The target is a barstar (barnase inhibitor) domain-containing protein from a Flavobacteriales bacterium, or possibly one domain of that protein.

Target sequence: MIPQVYFYFDSNNIYNQLIKNQKEFFECADKGSEFVCFVNVSNIEDLKSFIKYLKEEINLNMGEIGELTSEIWDGYGFDELEPHFGEETSEKIIDESWAYLYDLFPN

Starting nanobody: QVQLVETGGGSVQAGDSLTLSCAASERPFGVKEMGWYRQVPGKEREPVAALRGARGRENYADSVEGRFTISRDNAKNTMYLRMSSLKPEDTAVYYCAAVIIKGGGTTEDYWGQGTQVTVSS

Structure prediction before any mutation:
Amino acid sequence: MIPQVYFYFDSNNIYNQLIKNQKEFFECADKGSEFVCFVNVSNIEDLKSFIKYLKEEINLNMGEIGELTSEIWDGYGFDELEPHFGEETSEKIIDESWAYLYDLFPN
Amino acid sequence: QVQLVETGGGSVQAGDSLTLSCAASERPFGVKEMGWYRQVPGKEREPVAALRGARGRENYADSVEGRFTISRDNAKNTMYLRMSSLKPEDTAVYYCAAVIIKGGGTTEDYWGQGTQVTVSS
Repeated sequence: MIPQVYFYFDSNNIYNQLIKNQKEFFECADKGSEFVCFVNVSNIEDLKSFIKYLKEEINLNMGEIGELTSEIWDGYGFDELEPHFGEETSEKIIDESWAYLYDLFPN
Repeated sequence: QVQLVETGGGSVQAGDSLTLSCAASERPFGVKEMGWYRQVPGKEREPVAALRGARGRENYADSVEGRFTISRDNAKNTMYLRMSSLKPEDTAVYYCAAVIIKGGGTTEDYWGQGTQVTVSS
């Protein structure tokens, strides 16, 4: 089974854009009071690819991406990854994804 | 940029409890470590407690282990230090600090202004 990280959000606009531009590496669902997206993570580069997708295909800025995906990184994304990759690699996946977010928005 | 502000300091008696708060001005992304340091006049700042890594692994100085508890509330952008069984030797200025991952995998350190804790016998 491919490991997945996930996040909840409540923006109809973002949900509609994600569904309109759906890719094979994520899936989103309407839970009524909020939305959820699951992102496949088979290696370090998959989260970076999702962040790049949010910037380039959905046109989100750094603050929007950070806010939208913050639950992935704030510890429980690690809990979803660690059984599959181990502690060291899971921490690296998370850290490198944050560094990548900053790299995409140079200031 | 992120600014950190400590609150909750004050004067208490030995054996009392006190909780410090460290509020961030905006939601920080990419926090590698957050923690508390303290400084007694004439000495270097020393680490007290930290939350490290994505998992928030707790680390404590030997002198406070079992008495102090670090925690965070991400919804409020706030970190806490619950101090119990306070001793006169805990008297210090307490600083909160964060190490944040930036582009290229570099890090930046952020510090608050400090809050005084005074413990009388």

The site is a helical surface between target Met62 and Asp103, mixing acidic and aromatic side chains. All structures and outcomes here are computed, so experiments might show something different. Numbering is sequential along each chain, with no antibody scheme, and all mutations are in the binder. The starting nanobody, which has no reliable modelled pose, is the first working design.

## Mutant 1

Problem: Is p.Phe29Gln + p.Arg55Lys a binding upgrade over the working design?

Solution: No, it is a predicted downgrade. CDR1 loses an aromatic ring and CDR2 exchanges one positive side chain for another. Neither design docks convincingly, so contacts cannot explain the result.

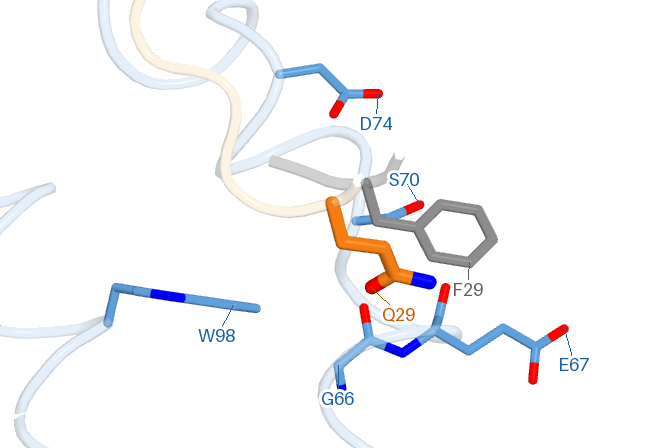
Binder p.Phe29Gln with target Gly66, Glu67, Ser70, Asp74 and Trp98; in close-ups, old side chains are gray, new ones orange and target residues blue. Each close-up shows one of several predicted models, with close polar atoms joined by dashes; a bond that most other predictions lack is treated as absent in the text.

## Mutant 2

Problem: Does p.Gly30Ser bring about stronger binding?

Solution: No, predicted binding weakens. Serine may restrict the CDR1 backbone, but the pose remains uncertain.

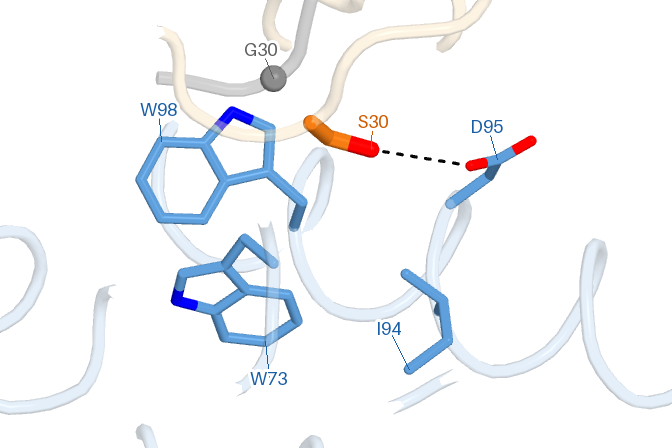
Binder p.Gly30Ser with target Trp73, Ile94, Asp95 and Trp98.

## Mutant 3

Problem: Keep or toss p.Ile101Leu?

Solution: Toss; modelled binding worsens. This CDR3 mutation only moves a side-chain branch, and there are no trustworthy contacts to interpret.

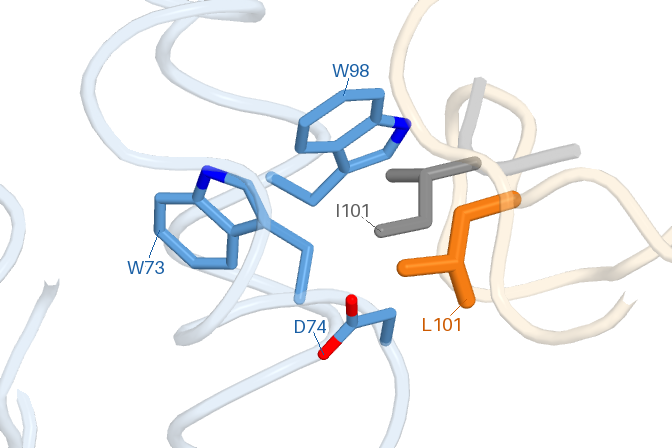
Binder p.Ile101Leu with target Trp73, Asp74 and Trp98.

## Mutant 4

Problem: Is p.Gly30Val an upgrade?

Solution: No, it is a computed downgrade, still without a settled pose. Both serine and valine fare worse, suggesting that CDR1 benefits from glycine's flexibility or small size.

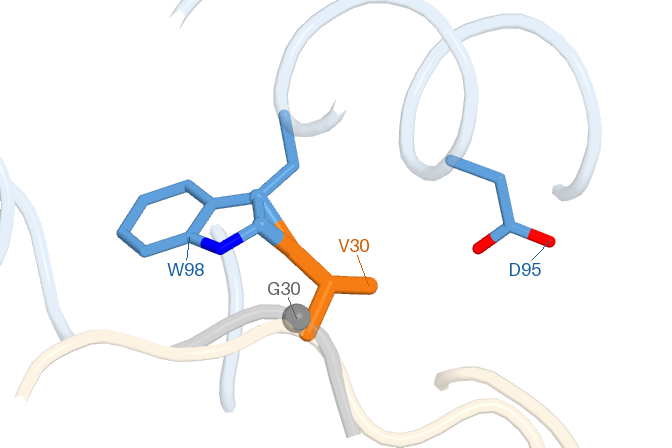
Binder p.Gly30Val with target Asp95 and Trp98.

## Mutant 5

Problem: Does p.Phe29Ser + p.Gly105Gln strengthen binding?

Solution: No, binding is expected to weaken. CDR1 loses its ring while CDR3 gains a polar side chain, and the docking is too uncertain to explain why.

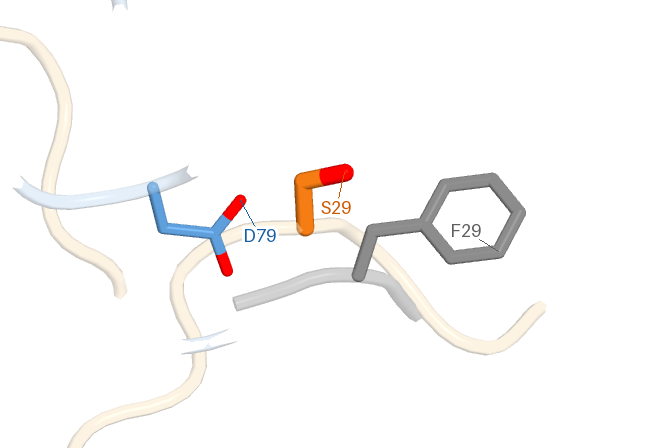
Binder p.Phe29Ser with target Asp79.

## Mutant 6

Problem: Keep or toss p.Ile100Val + p.Lys102Arg?

Solution: Keep; predicted binding improves, and this becomes the working design. A credible pose appears, with both CDR3 residues beside target Tyr102. Binder Val100 grazes it, while Arg102 rests against it and forms a hydrogen bond. Arginine's flat guanidinium group suits an aromatic partner, though neither mutation can be credited separately.

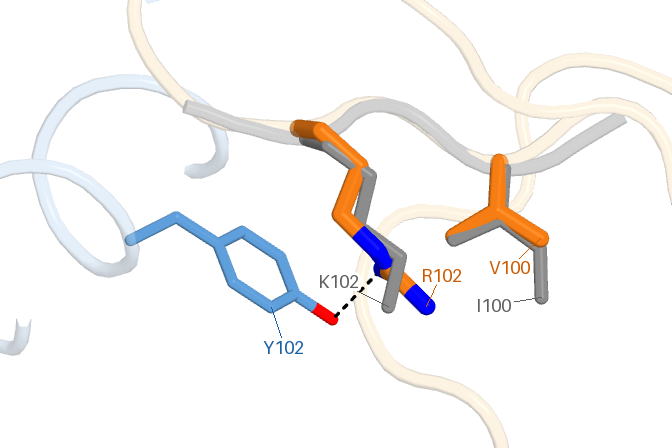
Binder p.Ile100Val + p.Lys102Arg with target Tyr102.

## Mutant 7

Problem: Is p.Arg55Lys + p.Arg102Leu an upgrade over the new working design?

Solution: No, it is a large predicted downgrade. Binder Arg55 in CDR2 lies against target Phe78 and forms salt bridges with Asp79 and Glu82, while binder Arg102 holds target Tyr102. The mutant loses both guanidinium groups and has no dependable pose; either mutation could be responsible.

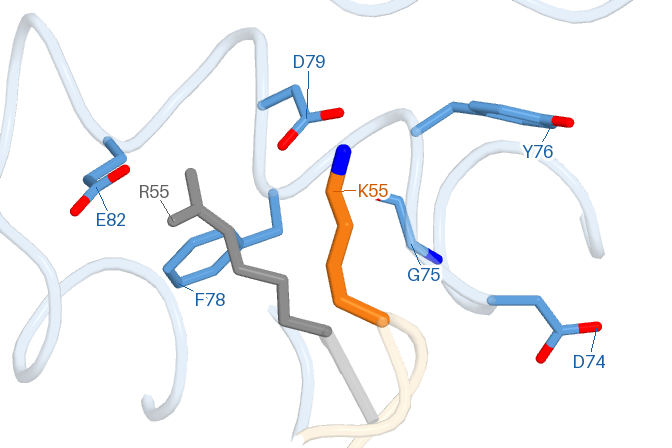
Binder p.Arg55Lys with target Asp74, Phe78, Asp79 and Glu82.

## Mutant 8

Problem: Does p.Ile101Ser give stronger binding?

Solution: No, modelled binding weakens sharply. Binder Ile101 nestles against target Asp95, Trp98 and Ala99. Small, polar serine probably cannot fill that space, and the pose becomes unreliable.

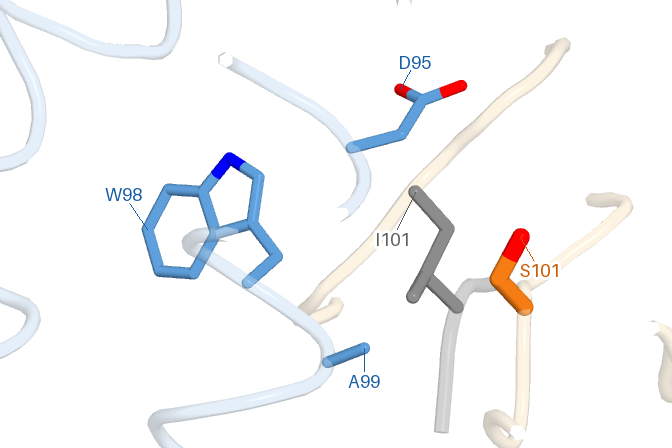
Binder p.Ile101Ser with target Asp95, Trp98 and Ala99.

## Mutant 9

Problem: Keep or toss p.Ile101Tyr?

Solution: Toss; computed binding worsens, though less than with serine. No clear pose survives. Tyrosine offers nonpolar surface, but its flat ring may fit poorly where isoleucine meets target Trp98 and Ala99.

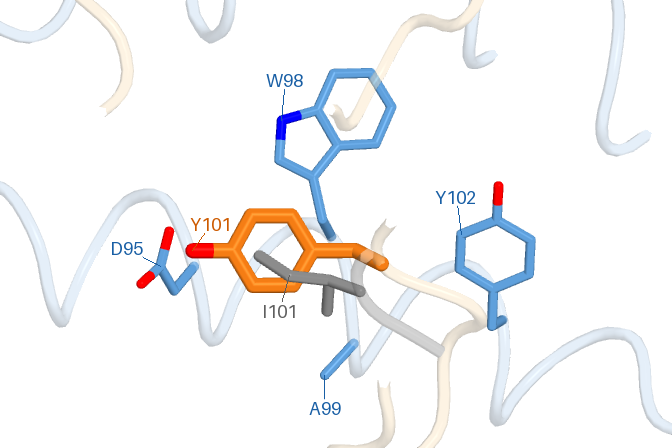
Binder p.Ile101Tyr with target Asp95, Trp98, Ala99 and Tyr102.

## Mutant 10

Problem: Is p.Ile101Leu an upgrade now that Val100 and Arg102 flank it in the binder?

Solution: No, it is a large predicted downgrade, and the docking turns uncertain. Leucine matches isoleucine in size and hydrophobicity, so the fit against target Asp95, Trp98 and Ala99 appears to depend on shape.

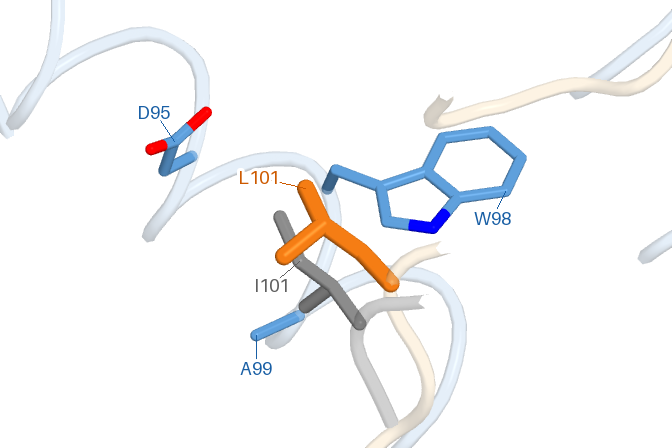
Binder p.Ile101Leu with target Asp95, Trp98 and Ala99.

## Mutant 11

Problem: Does p.Phe29Val produce stronger binding?

Solution: No, expected binding weakens greatly. Binder Phe29 lies across target Gly66, Glu67 and Trp98, and hydrogen-bonds through its backbone to target Tyr102. Glycine leaves room on a helix for a broad ring, which valine probably cannot replace. The mutant has no convincing pose.

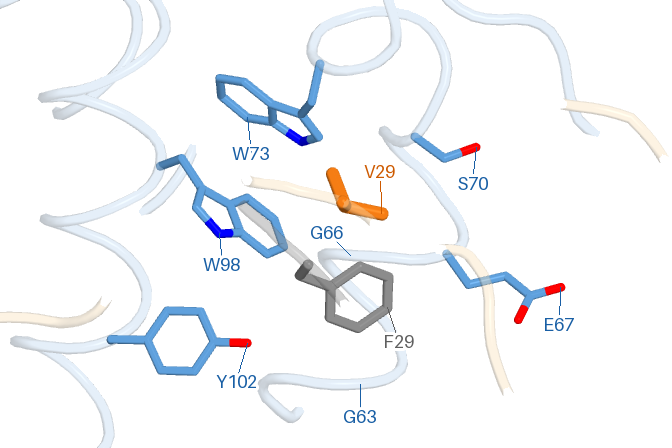
Binder p.Phe29Val with target Gly66, Glu67, Trp98 and Tyr102.

## Mutant 12

Problem: Keep or toss p.Pro28Asn + p.Arg102Leu?

Solution: Toss; predicted binding is far worse, with no settled pose. Binder Pro28 makes no lasting target contact but may shape CDR1. Leucine cannot reproduce arginine's hydrogen bond to target Tyr102, although either mutation could account for the decline.

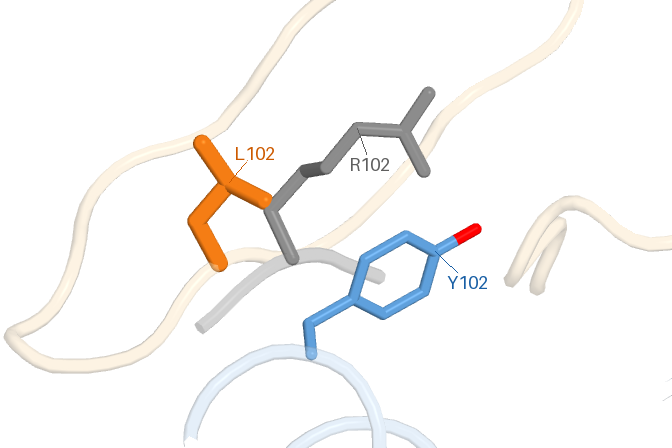
Binder p.Arg102Leu with target Tyr102.

## Mutant 13

Problem: Is p.Phe29Tyr + p.Arg102Gln an upgrade?

Solution: No, it is a modelled downgrade, and the pose is doubtful. Tyrosine adds a hydroxyl to the ring that meets target Gly66, Glu67 and Trp98. Glutamine can hydrogen-bond but lacks arginine's charge and reach toward target Tyr102. Their effects cannot be separated.

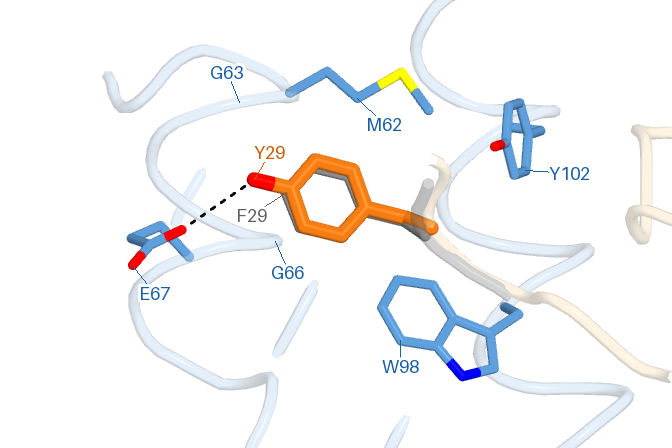
Binder p.Phe29Tyr with target Gly63, Gly66, Glu67, Trp98 and Tyr102.

## Mutant 14

Problem: Does p.Arg102Asn + p.Gly103Ala lead to stronger binding?

Solution: No, computed binding drops steeply, leaving no reliable pose. Asparagine may be too short to reach target Tyr102. Binder Gly103 skims target Ala99, Tyr102 and Asp103, so an added methyl could also crowd the interface.

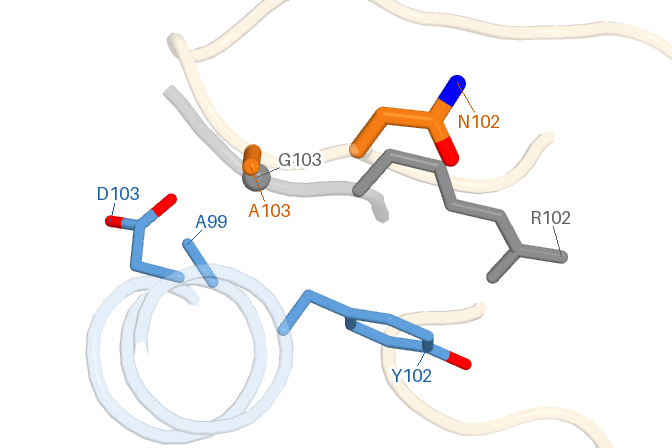
Binder p.Arg102Asn + p.Gly103Ala with target Ala99, Tyr102 and Asp103.

## Mutant 15

Problem: Keep or toss p.Ile101Arg?

Solution: Toss; predicted binding is much worse. Arginine might in principle pair with target Asp95, but no credible pose emerges. Like the other replacements, it probably misses isoleucine's compact fit beside target Trp98 and Ala99.

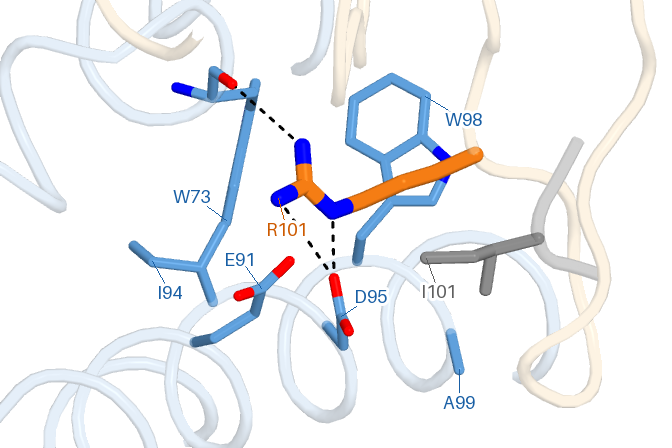
Binder p.Ile101Arg with target Glu91, Asp95, Trp98 and Ala99.

## Mutant 16

Problem: Is p.Gly53Glu an upgrade?

Solution: Yes, it is a large predicted upgrade and becomes the working design. Binder Gly53 in CDR2 brushes target Glu91, whereas Glu53 has no persistent contact, so direct interactions do not explain the gain.

The neighbours rearrange instead. Binder Arg55 now leans on target Glu87 and forms salt bridges with Glu87 and Glu91. Binder Arg27 loses its salt bridge to target Glu67 and hydrogen bond to Ser70, and binder Ala54 leaves target Phe78. Glutamate may work indirectly by reshaping CDR2.

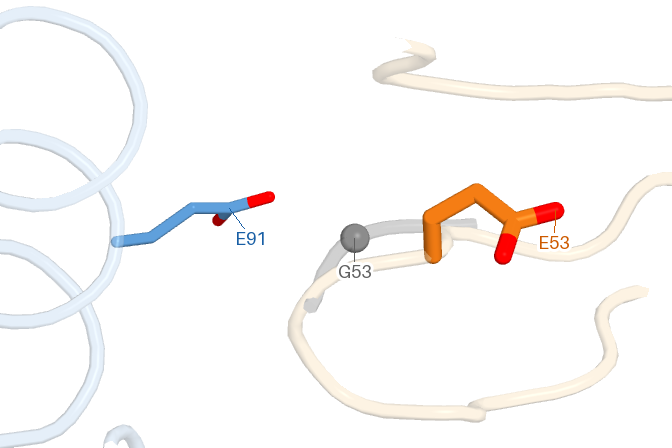
Binder p.Gly53Glu with target Glu91.

## Mutant 17

Problem: Does p.Arg55His bring about stronger binding?

Solution: Yes, stronger binding is predicted, and the mutation stays. Arginine's salt bridges to target Glu87 and Glu91 disappear, but histidine keeps the contact with Phe78, sits against Glu91 and hydrogen-bonds to it. Binder Arg57 now meets target Phe78 and pairs with Glu82, while binder Lys32 touches target Asp95. The compact ring may allow these neighbours to settle closer.

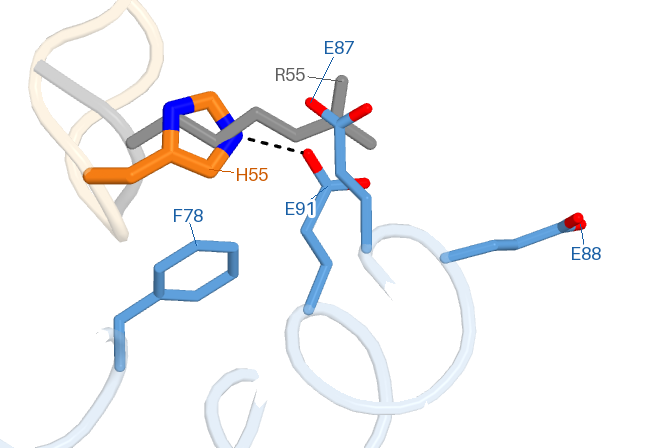
Binder p.Arg55His with target Phe78, Glu87, Glu88 and Glu91.

## What this target wants

The best design carries p.Gly53Glu + p.Arg55His + p.Ile100Val + p.Lys102Arg. It has a confidently modelled interface and far better predicted binding than the start.

Final sequence: QVQLVETGGGSVQAGDSLTLSCAASERPFGVKEMGWYRQVPGKEREPVAALREAHGRENYADSVEGRFTISRDNAKNTMYLRMSSLKPEDTAVYYCAAVVIRGGGTTEDYWGQGTQVTVSS

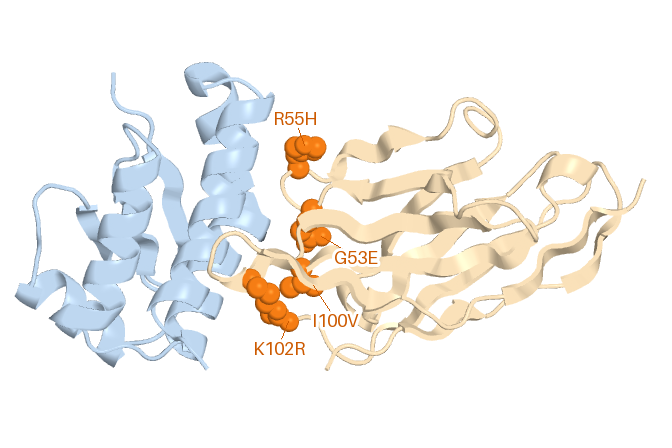
The final complex, with the target pale blue, the binder pale orange and side chains that differ from the start as orange spheres.

The predictions favor two closely fitted nonpolar side chains around target Trp98. Binder Phe29 supplies a ring that also covers target Gly63, Gly66 and Glu67, and binder Ile101 supplies a β-branched shape beside target Asp95 and Ala99. Nearby, they favor binder Arg102 against target Tyr102, introduced together with Val100. Binder Gly104 adds a backbone hydrogen bond to target Asp103.

Positive side chains meet the target's acids: binder Arg27 pairs with Asp74, Arg52 with Glu91, and Arg57 with Glu82 and Glu87. These contacts are modelled but untested by mutation. More positive charge is not always preferred, however. Binder position 55 does better with histidine between target Phe78 and Glu91, and position 53 with glutamate, despite a like charge nearby at target Asp74.

The predictions argue against shrinking binder Phe29, replacing Ile101 even with leucine, or, on the starting design's evidence, adding a side chain at Gly30. Removing binder Arg102 also looks risky, although every such mutant carries a second mutation.